Q: What is the target, and where does the binder meet it?

A: It is a GRAM domain-containing protein from Eubacteriales, possibly just one domain of it. The site consists mostly of strands and loops.

Q: Here is the target: MSILALEEHECTVYETKGDWWADSILGKQQLPGIFEVTNKRFAFRGKTLLGTAKENGLEFDLSDLASVEKCNIGNGIVKIIPTGLRLTMRDGGQYVVSILKRDKLLEILENAIR

And the starting design, a 76-residue helical minibinder: DQKLLQIYLFFKQLLMLVFNENDSDEDLYDDIMDEVEDALDESPEALFRKIDKYPDKFGEDFRPQFIKVVKYILFN

Computed backbone of the complex, before any changes:
Amino acid sequence: MSILALEEHECTVYETKGDWWADSILGKQQLPGIFEVTNKRFAFRGKTLLGTAKENGLEFDLSDLASVEKCNIGNGIVKIIPTGLRLTMRDGGQYVVSILKRDKLLEILENAIR
Amino acid sequence: DQKLLQIYLFFKQLLMLVFNENDSDEDLYDDIMDEVEDALDESPEALFRKIDKYPDKFGEDFRPQFIKVVKYILFN
């Protein structure tokens, strides 16, 4: 079931589990959840570890996405693992995510930017 | 508590790397992570049991890297 209320002529292209690495006053926080990409939007809905679902969300139009690139996950003290994607918005904002099939999501998003 | 969460989150990233490199079944990844999430309250030993339960997925290289990071987190 889609995590979005789909608009007319909007369909889901890809849906997968993963993490949004959100910035907070306590530093980067790994928020597990579900990603969905449609022909129009990118979205994330988070869930809470060891508890009830938690409302942590991200949503933007794909037309606002400027670039996507591979990146490492973690900090400089723990071994950094190359499982992330960095999404740069046209206004300069950035989101870092990690998903199981990183190359598939990268291809989907790159095609959407073109 | 905080250290256990760090260990769990690192395990998740290593599992993603392993499953991505081996073109592995996403359903199996989900099953392993669901079991780990249910067992997180117990101890880091639950994670080692999962590694040992699936030797075909977690080859000889995964376990040593995981142990190295667990030691780092526990002692720093």

How is each variant judged?

A: Against the parent, meaning the best design so far. All structures and outcomes come from computation, not experiment. Every replacement is in the binder.

Q: Take L9->Y/K12->W/D30->T, in helices 1 and 2. The starting design has no reliable pose, so its contacts are unknown. True or false: this variant is predicted to outperform it.

A: False, it is predicted to underperform. With two new aromatic side chains it still finds no reliable pose, so contacts cannot explain the drop.

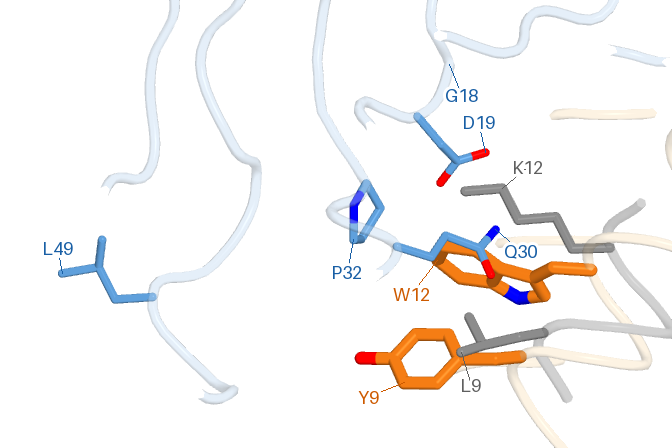
K12->W and L9->Y near target D19, Q30 and P32, with old side chains gray, new ones orange and target residues blue. Here and below, any dashes link polar atoms that lie close in one sampled model; the description keeps to bonds found in a majority of the models.

Q: Does Q13->N/F19->A/N20->V, all in helix 1 of that same unplaced design, disrupt predicted association?

A: No, it greatly promotes it, and this variant becomes the parent. A clear pose emerges: N13 hydrogen-bonds to target Q30 and rests against target I81, A19 meets target L100, and V20 grazes target P82, T83 and L100. Smaller or less polar side chains may let the helix settle closer, though no single replacement can be credited.

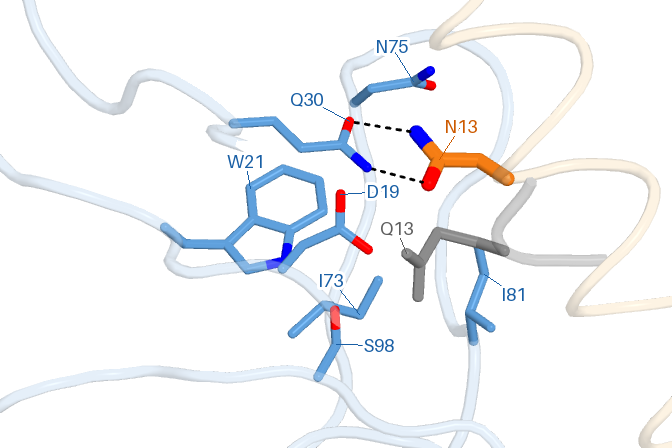
Q13->N among target W21, Q30 and I81.

Q: N13 has that bond to target Q30, and D34 in helix 2 forms a salt bridge with target K17. Say whether N13->M/D34->K raises predicted binding.

A: It doesn't; it lowers it sharply, and the pose becomes uncertain. Methionine lacks the hydrogen-bonding amide, and K34 would put like charges together. Either could be responsible.

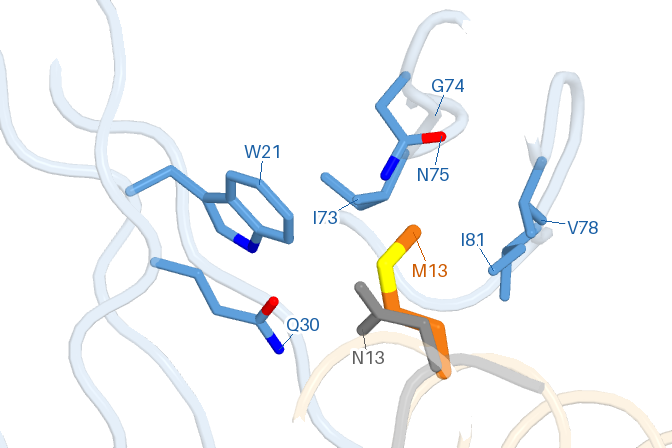
N13->M near target Q30, V78 and I81.

Q: Suppose V20->E/L40->V were present. V20 skims target P82, T83 and L100, while L40 in helix 2 skims target L50. Would the binder be predicted to be poorer?

A: Yes, poorer. E20 pairs with target R102 but also lies near the negative target D103. V40 only brushes target L49, and the pose shifts, pulling binder Y8, F10 and K12 from their partners. The new salt bridge apparently cannot cover these costs.

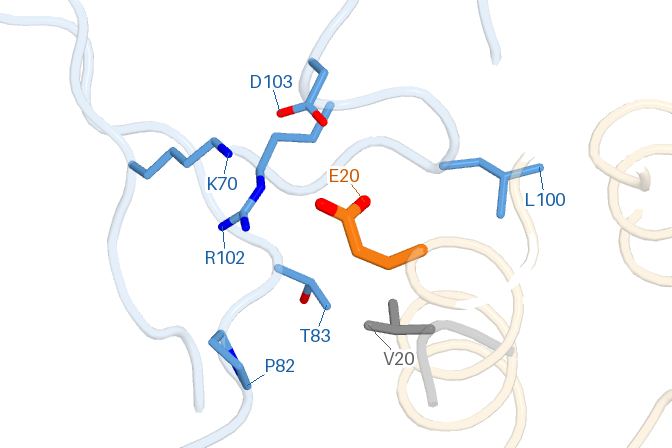
V20->E beside target L100, R102 and D103.

Q: Y8 lies against target P32 and L49, and Y29 against target L100. Is Y8->N/Y29->F a weaker or stronger partner in the model?

A: Apparently neither, so the parent stays. Neither new residue holds a steady contact, but the binder repositions, and its D30 forms a salt bridge with target K101. Such gains may offset the lost packing.

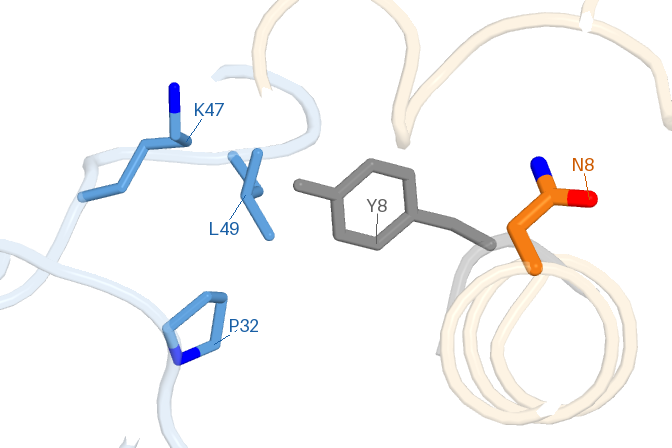
Y8->N near target P32, K47 and L49.

Q: L9 rests on target Q30 and P32, A19 rests on target L100, and D30 just reaches target K17. True or false: L9->T/A19->L/D30->Y would outperform the parent in predicted binding.

A: False, it would fall far short, with no dependable pose. Threonine offers less nonpolar surface, and the larger residues at 19 and 30 may crowd the interface, but these effects cannot be separated.

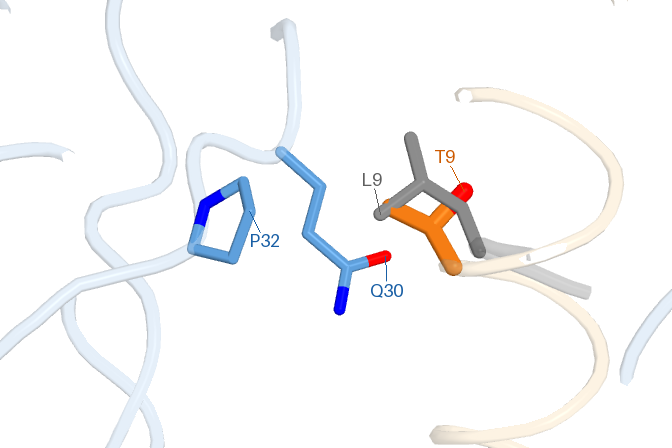
L9->T beside target Q30 and P32.

Q: The backbone of loop residue S24 hydrogen-bonds to target K101, and D41 in helix 2 grazes target L50. Does S24->K/D41->H disrupt modelled association?

A: Yes, it does. H41 sits against target L50, but K24 makes no lasting contact, and binder D23 loses its salt bridge to target K101. A positive charge near that lysine plausibly unsettles the loop.

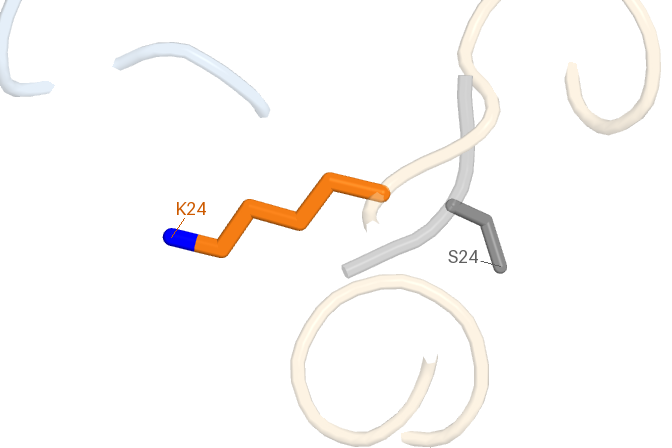
S24->K, with no target residue close enough to be drawn.

Q: M16 in helix 1 lies across target I81, T83 and L100, with V20 lightly touching the patch's edge. Say whether M16->L/V20->E raises predicted binding.

A: It doesn't; binding falls steeply and the pose is unresolved. E20 has now featured in two setbacks, so a charge may suit this spot poorly. Branched leucine may also fit less well than flexible methionine.

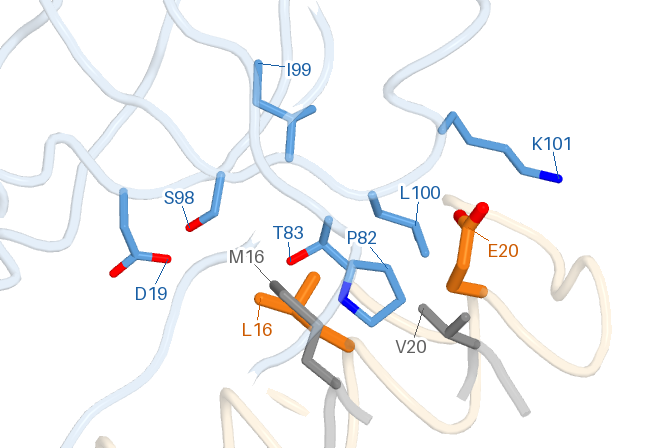
M16->L and V20->E near target P82, T83 and L100.

Q: Suppose L9->F/V69->K were present. L9 contacts target Q30 and P32, and V69 in helix 4 contacts target I77. Would predicted binding be poorer?

A: No, better, and this is the new parent. F9 keeps the same partners, while K69 only brushes target I77. Binder L5 now packs against target L50, and binder L40 against target L49 and L50. An aromatic ring suits a proline surface and may help seat this end, though F9 is not tested alone.

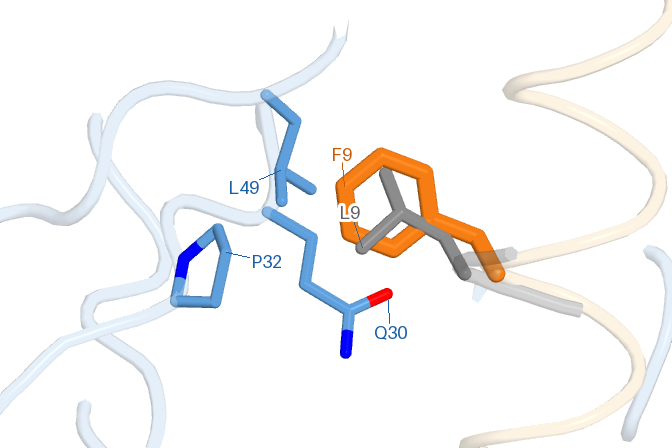
L9->F near target Q30, P32 and L49.

Q: D1, at the N-terminus, grazes target L50, and F10 leans on target V78. Is D1->S/F10->T predicted to be a weaker or stronger partner?

A: Stronger, it appears, and both replacements carry forward. S1 still only grazes, but T10 meets target I77. Binder K69 now hydrogen-bonds to the backbone of target I77 and lies along target V78, and binder I73 joins in against target I77. Removing the bulky ring may let that loop approach helix 4.

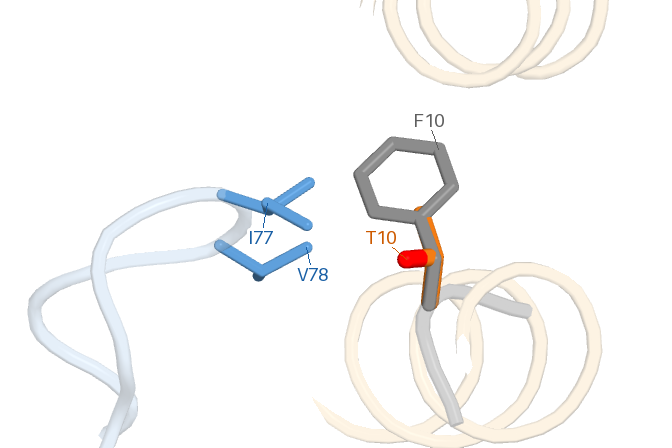
F10->T beside target I77 and V78.

Q: L5 covers target L49 and L50, D41 now hydrogen-bonds to the backbone of target L50, and K69 holds target I77 and V78. True or false: L5->I/D41->N/K69->N is predicted to outperform the parent.

A: False, it underperforms in the model. N41 keeps the backbone bond, but I5 loses target L49. N69 retains only its packing against target I77, which binder T10 no longer reaches. Asparagine is probably too short to do the lysine's job.

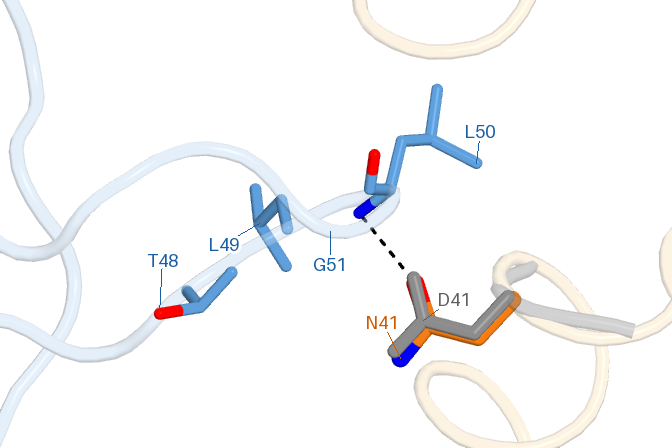
D41->N near target T48, L49, L50 and G51.

Q: M16 spans target I81, T83 and L100, and D41 bonds to the target L50 backbone. Does M16->Y/D41->N disrupt predicted association?

A: Yes, association suffers. N41 again keeps its bond, and binder L14 picks up target V78, but Y16 reaches only target L100. Reduced coverage of the patch may be the cost, although losing the charge at 41 could also matter.

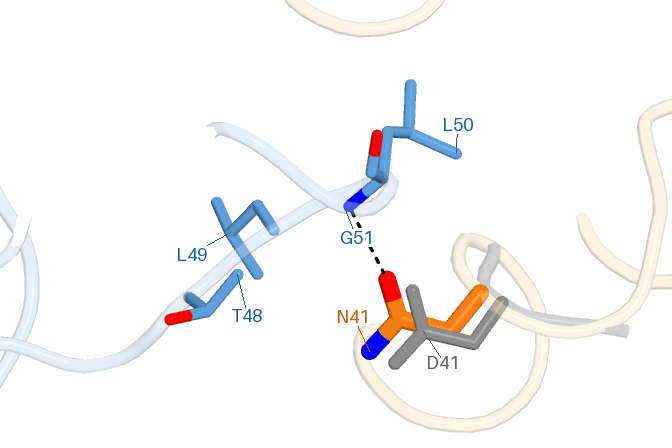
D41->N alongside target L49, L50 and G51.

Q: Now M16->Y/S24->G, which changes that same methionine and the serine whose backbone bonds to target K101. Say whether it raises predicted binding.

A: It doesn't; it lowers it. Y16 again meets only target L100. G24 loses its contact, and the salt bridge from binder D23 to target K101 goes too. Glycine may leave the loop too flexible.

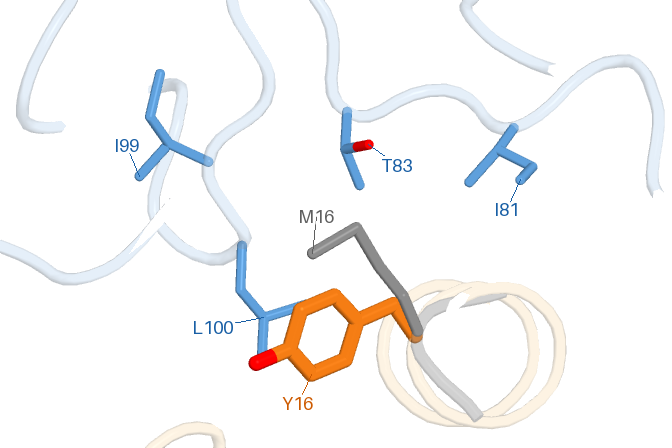
M16->Y near target I81, T83 and L100.

Q: Suppose S1->R/L5->F were present, where S1 skims target L50 and L5 rests on target L49 and L50. Would this be a poorer binder in the model?

A: Yes, a poorer one. R1 has no stable contact, while F5 keeps both leucines as partners. So little changes that the contacts do not explain the decline.

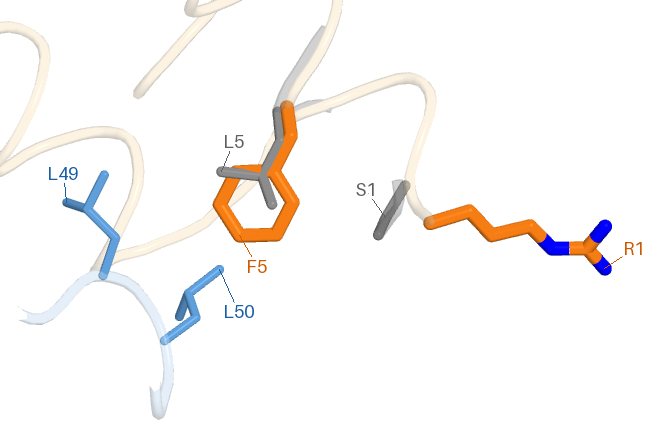
L5->F and S1->R near target L49 and L50.

Q: L17 touches target I81 and Y29 touches target L100, while S24 and D41 have their hydrogen bonds to target K101 and L50. Is L17->I/S24->L/Y29->F/D41->Q predicted to be weaker or stronger?

A: Apparently neither, and the parent is kept. I17, L24 and F29 preserve their contacts, so the loop does not strictly need serine. Q41 trades its hydrogen bond for packing. Helix 1 gains contact with target L49, V78 and P82, while helix 2 loses packing against target K17, K47 and L100, which may even things out.

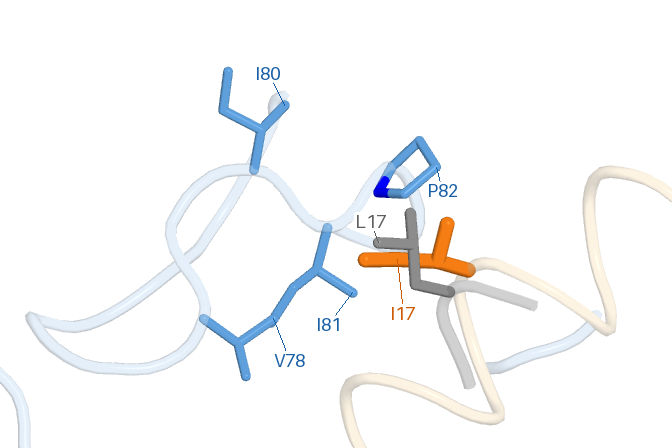
L17->I near target V78, I81 and P82.

Q: M16 covers target I81, T83 and L100, L40 covers target L49 and L50, and D41 bonds to the latter's backbone. True or false: M16->A/L40->P/D41->V is expected to outperform the parent.

A: False, it is expected to do far worse. A16 and V41 make only glancing contact, and P40 makes none that lasts. The bonds from binder D23 and S24 to target K101, and from binder E26 to target T16, also disappear. Alanine probably leaves the patch uncovered, and proline may distort helix 2.

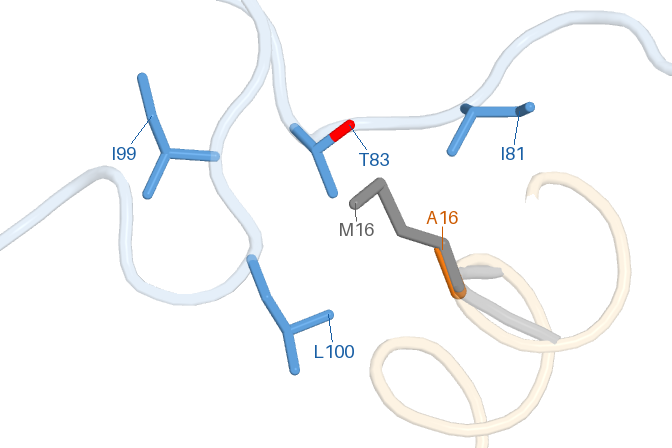
M16->A near target I81, T83 and L100.

Q: T10 sits against target I77, A19 against target L100, and D30 against target K17. Does T10->L/A19->T/D30->N disrupt computed association?

A: Yes, it weakens it. T19 keeps its partner, but L10 merely brushes target I77 and V78, and N30 merely brushes target K17. Binder S24 and E26 also lose their hydrogen bonds. Leucine may be too bulky at 10, and asparagine gives up the attraction to the lysine.

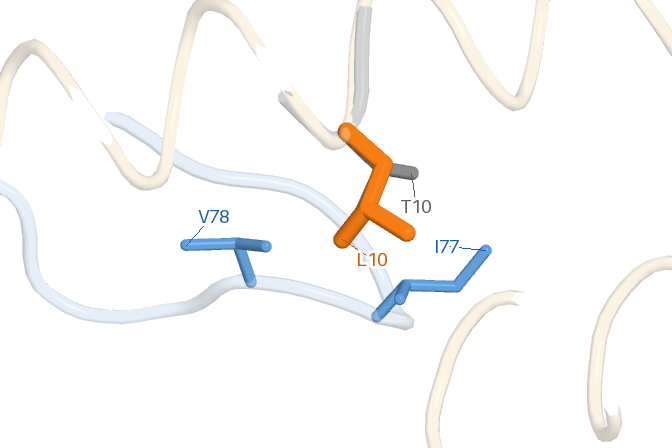
T10->L beside target I77 and V78.

Q: M16 lies over target I81, T83 and L100, L17 touches target I81, Y29 touches target L100, and P55 in helix 3 has no steady contact. Say whether M16->Y/L17->V/Y29->F/P55->A raises predicted binding.

A: It does, and the variant becomes the parent. This time Y16 covers the whole patch and hydrogen-bonds to target D19. V17 and F29 keep their partners, binder L14 gains target V78, and binder V20 settles against target P82. Both earlier Y16 variants retain L17 and fare worse, so the smaller valine may let the ring seat properly. A55 stays off the interface but could steady its helix. None of the four is tested alone.

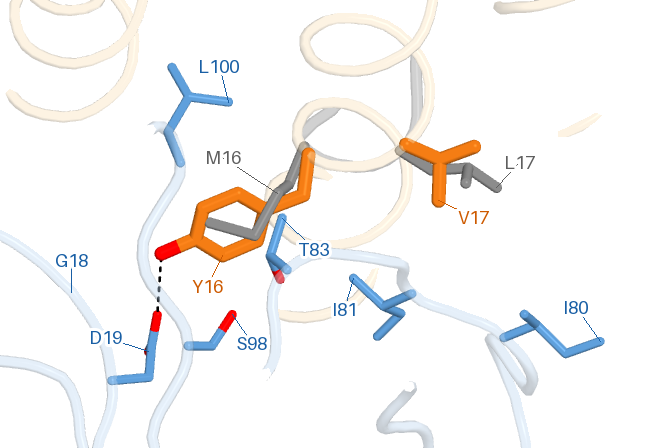
M16->Y and L17->V near target D19, I81, T83 and L100.

Q: Which design is best overall?

A: That last variant, predicted to bind far better than the start and with a confidently modelled interface. It carries D1->S/L9->F/F10->T/Q13->N/M16->Y/L17->V/F19->A/N20->V/Y29->F/P55->A/V69->K.

Its sequence is: SQKLLQIYFTFKNLLYVVAVENDSDEDLFDDIMDEVEDALDESPEALFRKIDKYADKFGEDFRPQFIKKVKYILFN

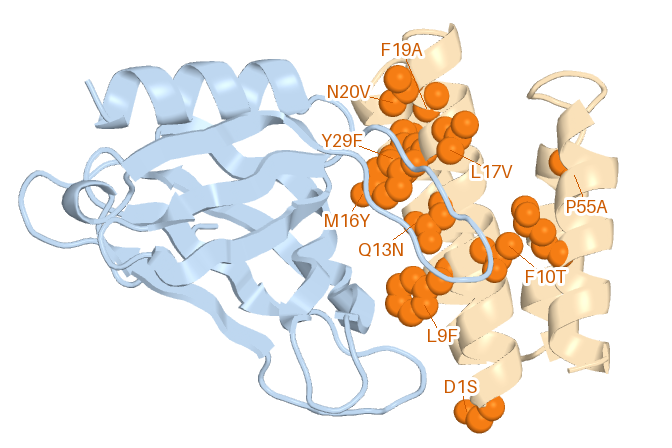
The whole final complex, target pale blue and binder pale orange, with side chains that differ from the start as orange spheres.

Q: What does this target want from a binder?

A: The predictions favor a largely nonpolar helix 1 with well-placed hydrogen bonds: F9 on target P32, N13 bonded to target Q30, and a large residue at 16 across target I81, T83 and L100. Tyrosine works there in the design that also has V17. Compact side chains are favored at binder positions 10, 19 and 20.

At the edges, binder L5 and L40 cover target L49 and L50, while the long K69 reaches the backbone of target I77. Acidic residues face the target's lysines, with binder D23 at K101, D30 and D34 at K17, and E37 at K47. Binder D41 bonds to the target L50 backbone.

The predictions disfavor variants with lysine at binder position 24 or 34, glutamate at 20, glycine at 24, alanine at 16, or proline at 40. Since replacements always come in groups, these preferences are inferences that depend on the neighboring residues.